Q: The target is a putative transcriptional regulator from bacteria: MNIEKIRKRYIPMSETMFYILFSLQEERHGYAIMQYVRKLTKERIILGAGTIYQSLGKLESDGLIIHVKEIDRKKIYAITDTGEQILLEEAQRIKEIYHIVEGLL
The starting antibody Fv, numbered sequentially along each chain (H: heavy, L: light, target residues unprefixed), is: VH: EVQLVESGGGLVQPGGSLRLSCATSGYLPSNRYIHWVRQAPGKGLEWVASIYPYNSGTNYNQRFKGRFTISLDKSKRTAYLQMNSLRAEDTAVYYCASTGFSIFGYWGQGTLVTVSS VL: DIQMTQSPSSLSASVGDRVTITCRASQSVLYGRVNWLHWYQQKPGKAPKVLISYASNLQSGVPSRFSGSGSGTDFTLTISSLQPEDFATYYCQHSIGYPWTFGQGTKVEIK

Here is the predicted structure of the unmutated complex.
């Protein structure tokens, strides 16, 4: 897929999609993603199985993640080059926003 | 947690061939590139090639096109650099390195290749 | 191909000195709001070690006296107070697209 199409589709990224993609910088299956995001966000984001499978399907279809292997019938996913690029670009956008609003806090 | 160990360096005559090995220990994720980077004595770093374990996709520095081939044996967790038609200018320490797409975060100790008569 | 030119090629400095090293790319390495530029330290007989990623992000375990700045084509690595363990060769490297290239290196020596 064209990188410009991917940028348009994913930037700005929903917070849910951001944390799913962020968690896949390491290999994880769907339940492990849920647990990791829950811990990382201190319970603010608790993902349901349906949301995770829908998000994984979209990310895989658009080439941001890959199915790297299957262990005990659990699909293991990891971020791709394209996924990491989009994640970093979104992170930079968030960093710019943070610096703009820093004085309000 | 990923450790990289190069081997197979040594003295070789011009026109000769040599195969370098990069053994990985620990877990080797399919989404982490393996690269070869070389450094001639007293000189800077030069990227040579990469391989993507997921699909065995390769990238080459055009300076080495046709002479060097990167490959991967997944069962042995070992990447290789096959070097053919070697020249004196290929004398260098050859490092293998692993990236999460952009940053050379893990490096081996390097293996010396000397090409001379 | 993108050429990376470092300046100076070498320098001598005393412990405690502020040291700056510049890196200039022949084409911009800014893409998608990200500077695809990294800094490495290499000590004699050792493999390089990443110090700074994406122009300004200090890597874990790297002392805070190291910092990176710049955008587009012009980048700077700064050591605010040089220590004996900092004498080494420093490289910039871009990863915006293949082939990835390194600067020629900057050797930092103790006076």
């Amino acid at each position: 897929m064209n990188i410009e199409k991917i940028r348009k589709r994913y930037i700005p990224m929903s917070e849910t999609m951001f944390y799913i993609l962020f968690s896949l910088q390491e290999e994880r299956h769907g339940y492990a993603i849920m647990q990791y995001v829950r811990k990382l966000t201190k319970e603010r984001i608790i993902l349901g199985a349906g949301t995770i499978y829908q998000s994984l399907g979209k990310l895989e279809s658009d080439g941001l993640i890959i199915h790297v292997k299957e262990i005990d019938r659990k699909k293991i996913y990891a971020i791709t080059d394209t996924g990491e690029q989009i994640l970093l670009e979104e992170a930079q956008r968030i960093k710019e926003i943070y610096h703009i609003v820093e004085g309000l806090l | 947690e990923v450790q990289l160990v190069e081997s197979g360096g040594g003295l070789v005559q011009p026109g000769g061939s040599l195969r370098l090995s990069c053994a990985t220990s620990g877990y080797l994720p399919s989404n982490r590139y393996i690269h070869w980077v070389r450094q001639a004595p007293g000189k800077g770093l030069e990227w040579v090639a990469s391989i993507y374990p997921y699909n065995s996709g390769t990238n080459y520095n055009q300076r080495f096109k046709g002479r060097f081939t990167i490959s991967l044996d997944k069962s042995k967790r070992t990447a290789y650099l096959q070097m053919n038609s070697l020249r004196a200018e290929d004398t260098a320490v050859y490092y293998c390195a692993s990236t999460g797409f952009s940053i050379f975060g893990y490096w081996g100790q390097g293996t010396l290749v000397t090409v001379s008569s | 191909d993108i050429q990376m030119t470092q300046s100076p090629s070498s320098l001598s400095a005393s412990v405690g000195d502020r040291v700056t090293i510049t890196c200039r790319a022949s084409q911009s390495v800014l893409y998608g709001r990200v500077n695809w530029l990294h800094w490495y330290q290499q000590k004699p007989g050792k493999a390089p070690k990443v110090l700074i990623s994406y122009a300004s992000n200090l890597q874990s375990g790297v002392p805070s006296r190291f910092s990176g700045s710049g955008s587009g084509t012009d980048f700077t690595l700064t050591i605010s107070s040089l220590q004996p363990e900092d004498f080494a060769t420093y490289y910039c490297q871009h990863s915006i697209g293949y082939p990835w290239t390194f600067g020629q290196g900057t050797k930092v020596e103790i006076k």

A: None of these binders has been made or tested; all structures and binding effects are predictions.

Q: How does the first candidate fare, with H:Y27R in CDR-H1 and H:G100K and H:F101E in CDR-H3?

A: It is predicted to bind far more weakly than the start. Originally, H:Y27 hydrogen-bonds to and lies against E27, H:G100 grazes E84, and H:F101 rests on E84. The edited antibody cannot be placed reliably, so its contacts are unknown. A glutamate near E84 might be repelled, but no single edit can be blamed.

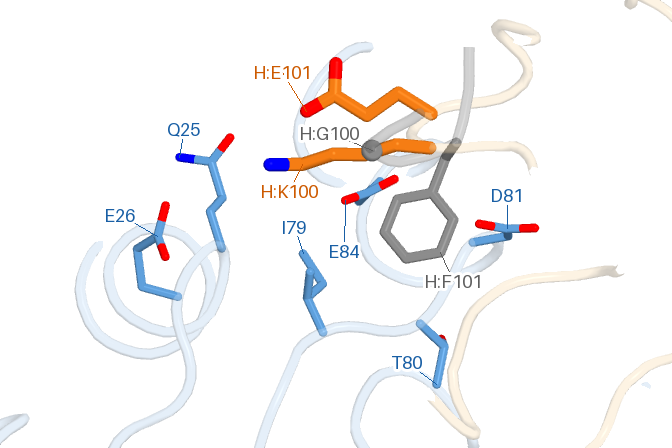
H:F101E and H:G100K near Q25, D81 and E84, with old side chains gray, new ones orange and target residues blue. These views use one predicted model apiece and draw its polar contacts as dashes; some don't hold up in repeat predictions, and the text doesn't count them.

Q: What about H:Y54G in CDR-H2, together with H:G100L and, in CDR-L1, L:V34A?

A: The modelled interface deteriorates sharply, so the start remains the running best. Before the edits, H:Y54 covers I66 and V68 on a target strand, H:G100 skims E84, and L:V34 sits against helix residues L88 and E89. Trimming the tyrosine and valine plausibly sacrifices nonpolar packing, though there is no trustworthy binding geometry to confirm it.

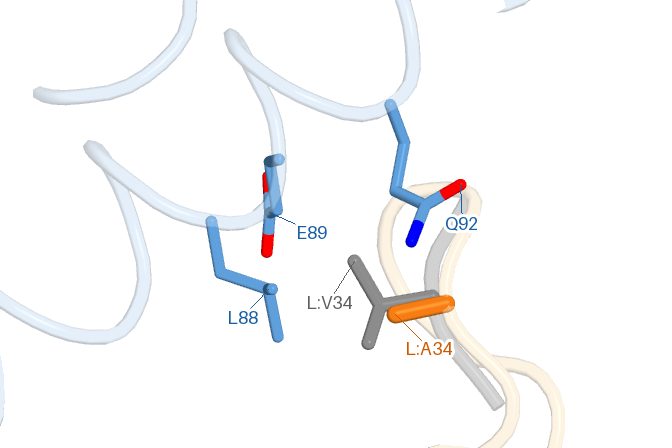
L:V34A beside L88, E89 and Q92.

Q: What does H:P53L do in CDR-H2?

A: It is predicted to strengthen binding and is carried forward. Neither proline nor leucine touches the target consistently, but H:P29 in CDR-H1 now meets E27. Replacing the rigid proline may let neighboring loops settle differently, which would make the benefit indirect.

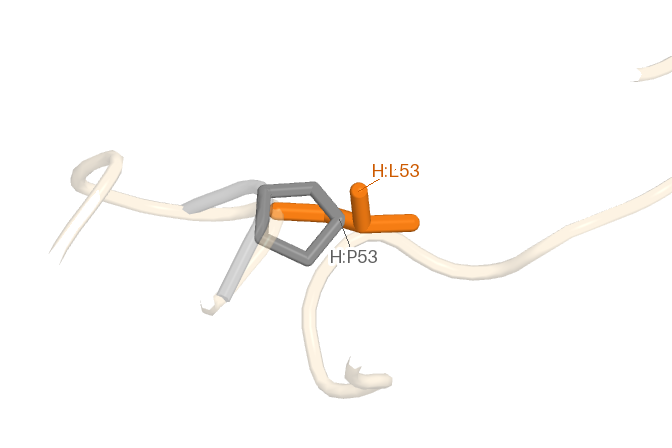
H:P53L, with no target residue near enough to draw.

Q: And adding H:G105D in CDR-H3?

A: That candidate underperforms the running best by a wide margin in silico and is dropped. Neither residue has a lasting target contact, so contacts do not explain the loss. Perhaps the loop needs glycine's small size or backbone freedom here.

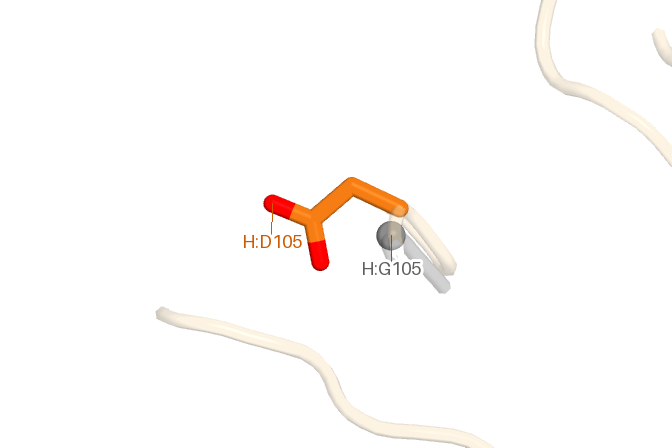
H:G105D, with no target residue in drawing range.

Q: How does H:G100R turn out?

A: The candidate is predicted to bind more tightly and becomes the running best. Where glycine has no stable contact, arginine hydrogen-bonds to Q25. Next door, H:F101 leaves D81, gains packing against Q25 and L87, and hydrogen-bonds through its backbone to E84. The benefit may come from a better-seated phenylalanine rather than from arginine's own bond.

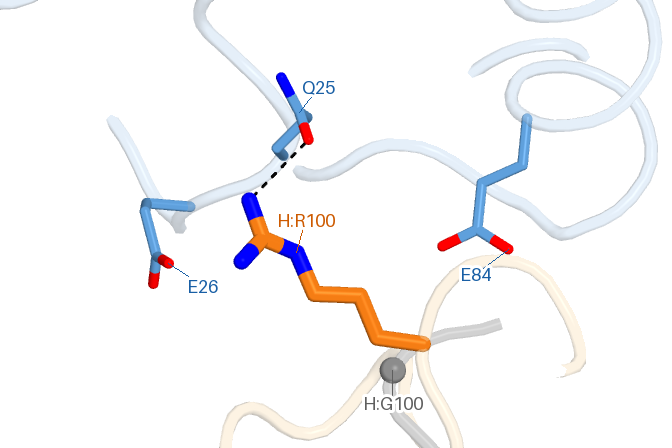
H:G100R with Q25, E26 and E84.

Q: In CDR-L1, what follows from L:R33Y?

A: It is computed to be unfavorable, so arginine stays. L:R33 forms a salt bridge with E96, whereas tyrosine only brushes Q92. L:V34 also loses Q92, although H:Y27 gains a hydrogen bond to K69. A neutral ring seems a poor substitute for a positive charge facing this helix's glutamate.

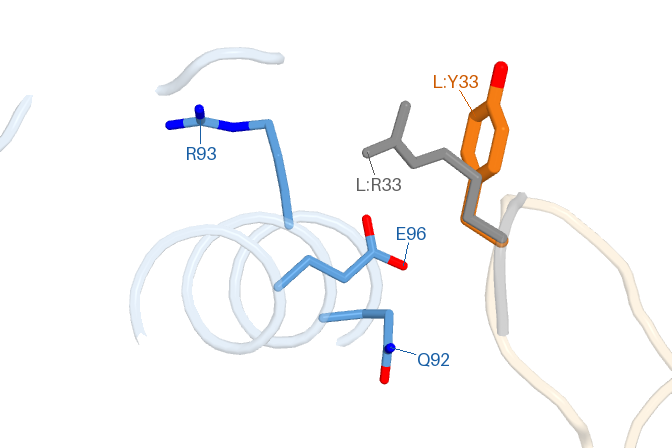
L:R33Y alongside Q92, R93 and E96.

Q: What happens with H:R32N in CDR-H1?

A: Predicted binding is about the same, and the edit is not kept. Arginine hydrogen-bonds to the Q25 backbone and pairs with E26, while asparagine holds no steady contact. H:R100 shifts its hydrogen bond to the Q25 backbone, which may partly compensate.

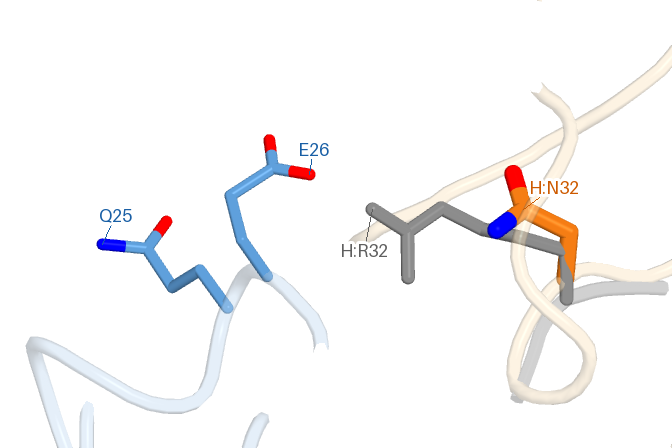
H:R32N near Q25 and E26.

Q: And H:F101L?

A: This edit is predicted to weaken binding and is discarded. Phenylalanine nestles among Q25, E84, L87 and L88. Leucine instead lies against D81, E84 and Q85, and its backbone hydrogen bond moves from E84 to D81. H:R100 gains contacts, including a salt bridge to E84, but H:N31 loses its packing with A78, and H:R32 and H:Y33 lose hydrogen bonds to the Q25 backbone and D81, respectively. The larger ring probably reaches nonpolar surface that leucine misses.

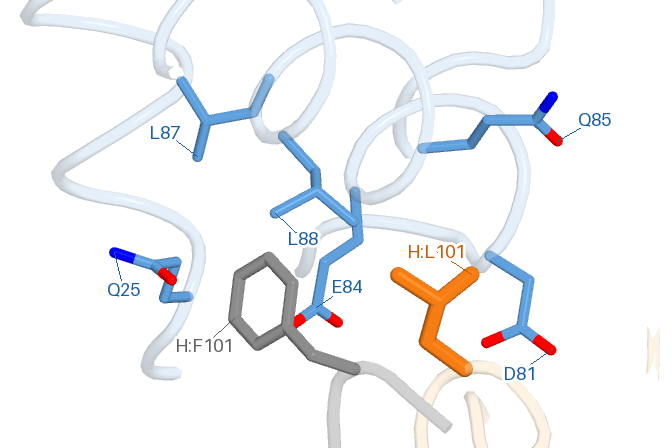
H:F101L amid Q25, D81, E84, Q85, L87 and L88.

Q: Suppose H:R100G is combined with L:Y31N and L:R33Y, both in CDR-L1?

A: The combination underperforms in silico, and the running best stands. H:G100 lacks the Q25 hydrogen bond, and H:F101 loses L87, L88 and its backbone bond to E84. L:Y33 gives up the E96 salt bridge, while L:Y31N trades a hydrogen bond to E4 for one to R7. Earlier single edits make H:R100G and L:R33Y the likely causes, leaving the effect of L:Y31N unclear.

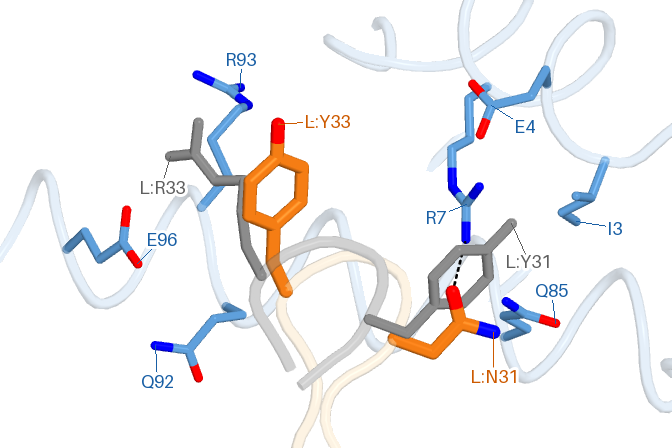
L:Y31N and L:R33Y with E4, R7, Q92 and E96.

Q: What about L:Y31N with H:Y33R in CDR-H1 and H:G57A in CDR-H2?

A: The modelled interface improves, and all three edits enter the running best. H:Y33 hydrogen-bonds to and leans on D81, whereas H:R33 forms a salt bridge with it. L:N31 again bonds to R7 in place of E4, and neither H:G57 nor H:A57 has a persistent contact. Elsewhere, L:R33 gains packing along Q92 and R93, L:V34 loses Q92, and H:Y27 switches its hydrogen bond from E27 to E26. Charge pairing with D81 is a plausible contributor, but the edits cannot be separated.

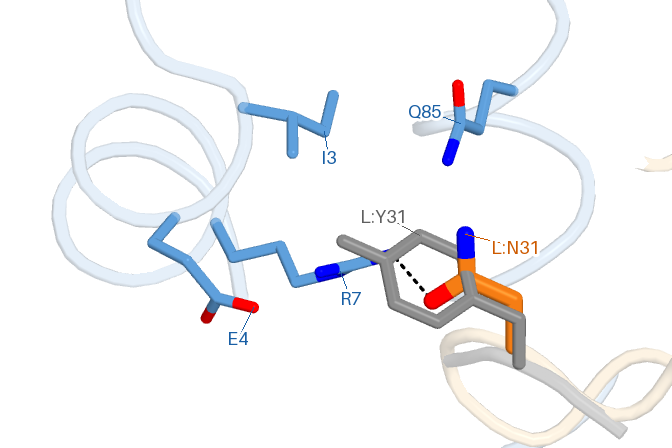
L:Y31N near I3, E4, R7 and Q85.

Q: How does H:N31Y in CDR-H1 compare?

A: The candidate is predicted to bind more weakly, so asparagine remains. H:N31 rests on A78 and hydrogen-bonds to the backbone of I79. Tyrosine touches both but bonds to the Q25 backbone instead, and H:S30 loses its backbone bond to E27. The short amide appears better matched to this strand's backbone than a bulky ring is.

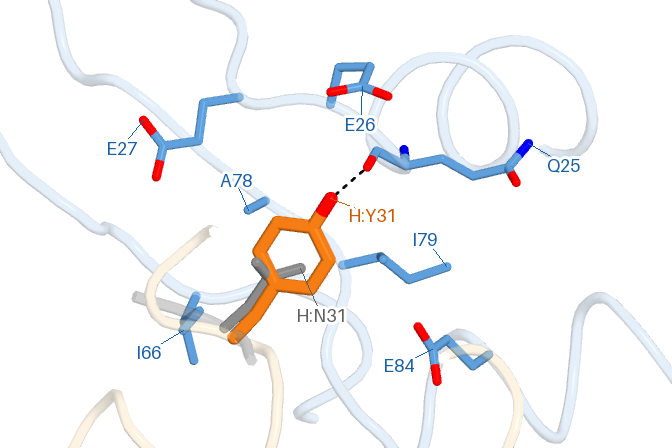
H:N31Y with Q25, E27, A78 and I79.

Q: What is the effect of H:R100L?

A: It is computed to be roughly neutral, and arginine is retained. In the running best, H:R100 bonds to Q25 and forms a salt bridge with E26, while leucine only skims Q25 and E84. New hydrogen bonds, from H:S30 to E27 and from L:W36 and the L:N31 backbone to Q85, may offset the loss. Positive charge therefore looks dispensable here.

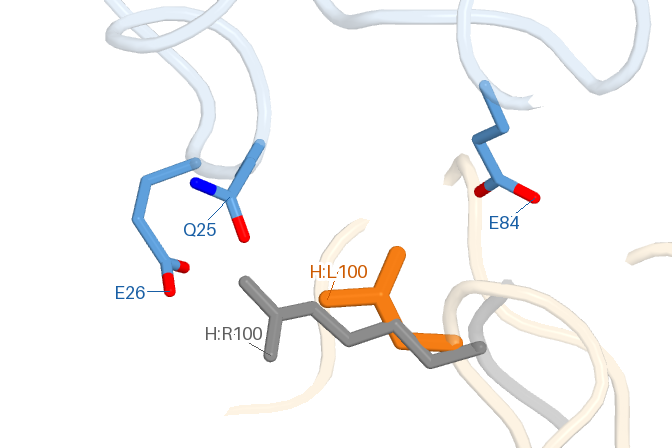
H:R100L beside Q25, E26 and E84.

Q: And L:N31R?

A: The candidate performs about as well in silico and is not adopted. The hydrogen bond to R7 gives way to two positive charges close together. L:R33 loses its packing with Q92 and R93, and L:V34 exchanges L88 for Q92. These contacts do not explain why the edit is tolerated.

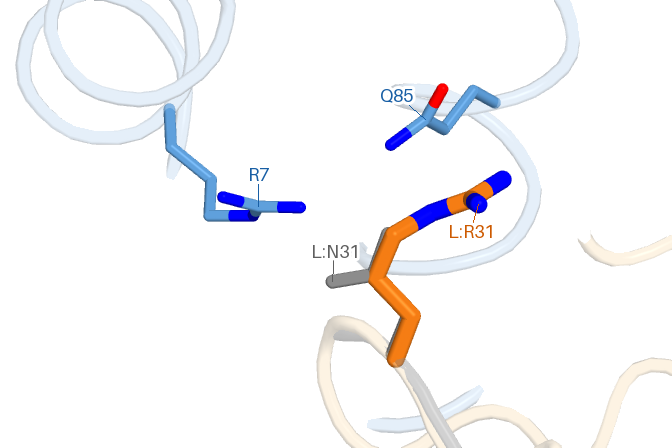
L:N31R next to R7 and Q85.

Q: What comes of H:R32K?

A: Modelled binding hardly changes, so the running best holds. Arginine's salt bridge with E26 is replaced by lysine's with E84. H:Y27 moves from E26 to E27, and H:S30 loses its backbone bond to E27. Since asparagine is also tolerated, no particular salt bridge seems necessary at this position.

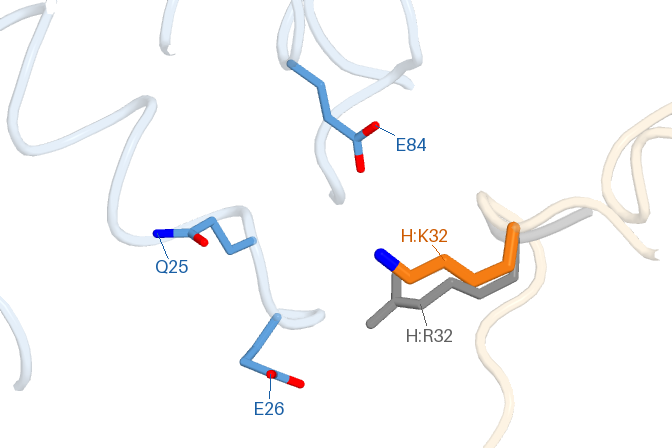
H:R32K among Q25, E26 and E84.

Q: How does H:Y27R fare alone?

A: Predicted affinity stays about level, and tyrosine is kept. Its hydrogen bond to E26 disappears, and arginine finds no stable partner. H:P29 and H:S30 release E27, while H:R33 adds packing against D81 and H:R100 shifts to the Q25 backbone. This tolerance suggests that the first candidate's large loss comes from its CDR-H3 edits, although the surrounding sequence differs.

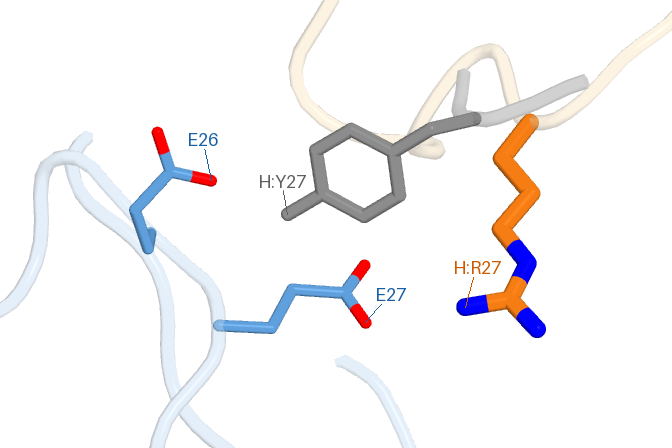
H:Y27R near E26 and E27.

Q: Which design is best overall?

A: The one carrying H:Y33R, H:P53L, H:G57A, H:G100R and L:Y31N, which is predicted to bind far more tightly than the start and has a confidently modelled interface: VH: EVQLVESGGGLVQPGGSLRLSCATSGYLPSNRRIHWVRQAPGKGLEWVASIYLYNSATNYNQRFKGRFTISLDKSKRTAYLQMNSLRAEDTAVYYCASTRFSIFGYWGQGTLVTVSS VL: DIQMTQSPSSLSASVGDRVTITCRASQSVLNGRVNWLHWYQQKPGKAPKVLISYASNLQSGVPSRFSGSGSGTDFTLTISSLQPEDFATYYCQHSIGYPWTFGQGTKVEIK

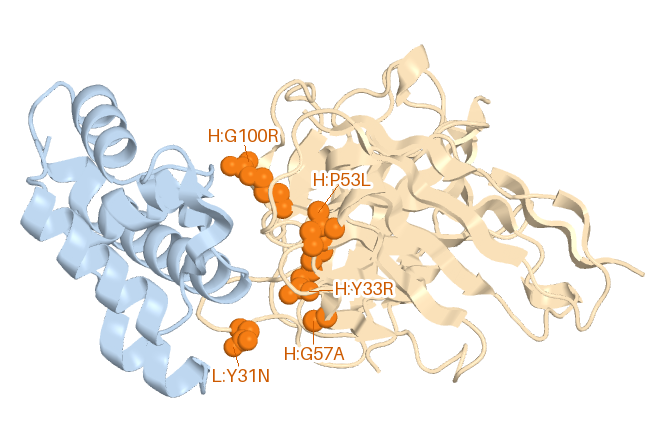
The whole final complex, with the target pale blue, the binder pale orange and side chains that differ from the start as orange spheres.

Q: What does this target want from a binder?

A: The predictions favor nonpolar packing around L87 and L88, bordered by well-placed polar groups. Single edits best support an aromatic ring at H:F101, a positive charge at L:R33 facing E96, and a small amide at H:N31 for the I79 backbone. They also favor H:L53 over proline and H:R100 over glycine, though leucine does about as well as that arginine. H:R33 facing D81, H:A57 and L:N31 facing R7 are supported only as a group. L:V34, L:Y54 and framework residue L:W36 surround L88, and H:Y54 covers I66, but their individual contributions are not isolated.

The predictions disfavor aspartate in place of H:G105, leucine in place of H:F101, and tyrosine in place of H:N31 or L:R33. Combined edits also suggest caution about charging H:F101 or shrinking H:Y54 and L:V34. H:Y27 and H:R32 appear more forgiving, and although the site is acidic, adding positive charge does not by itself ensure tighter predicted binding.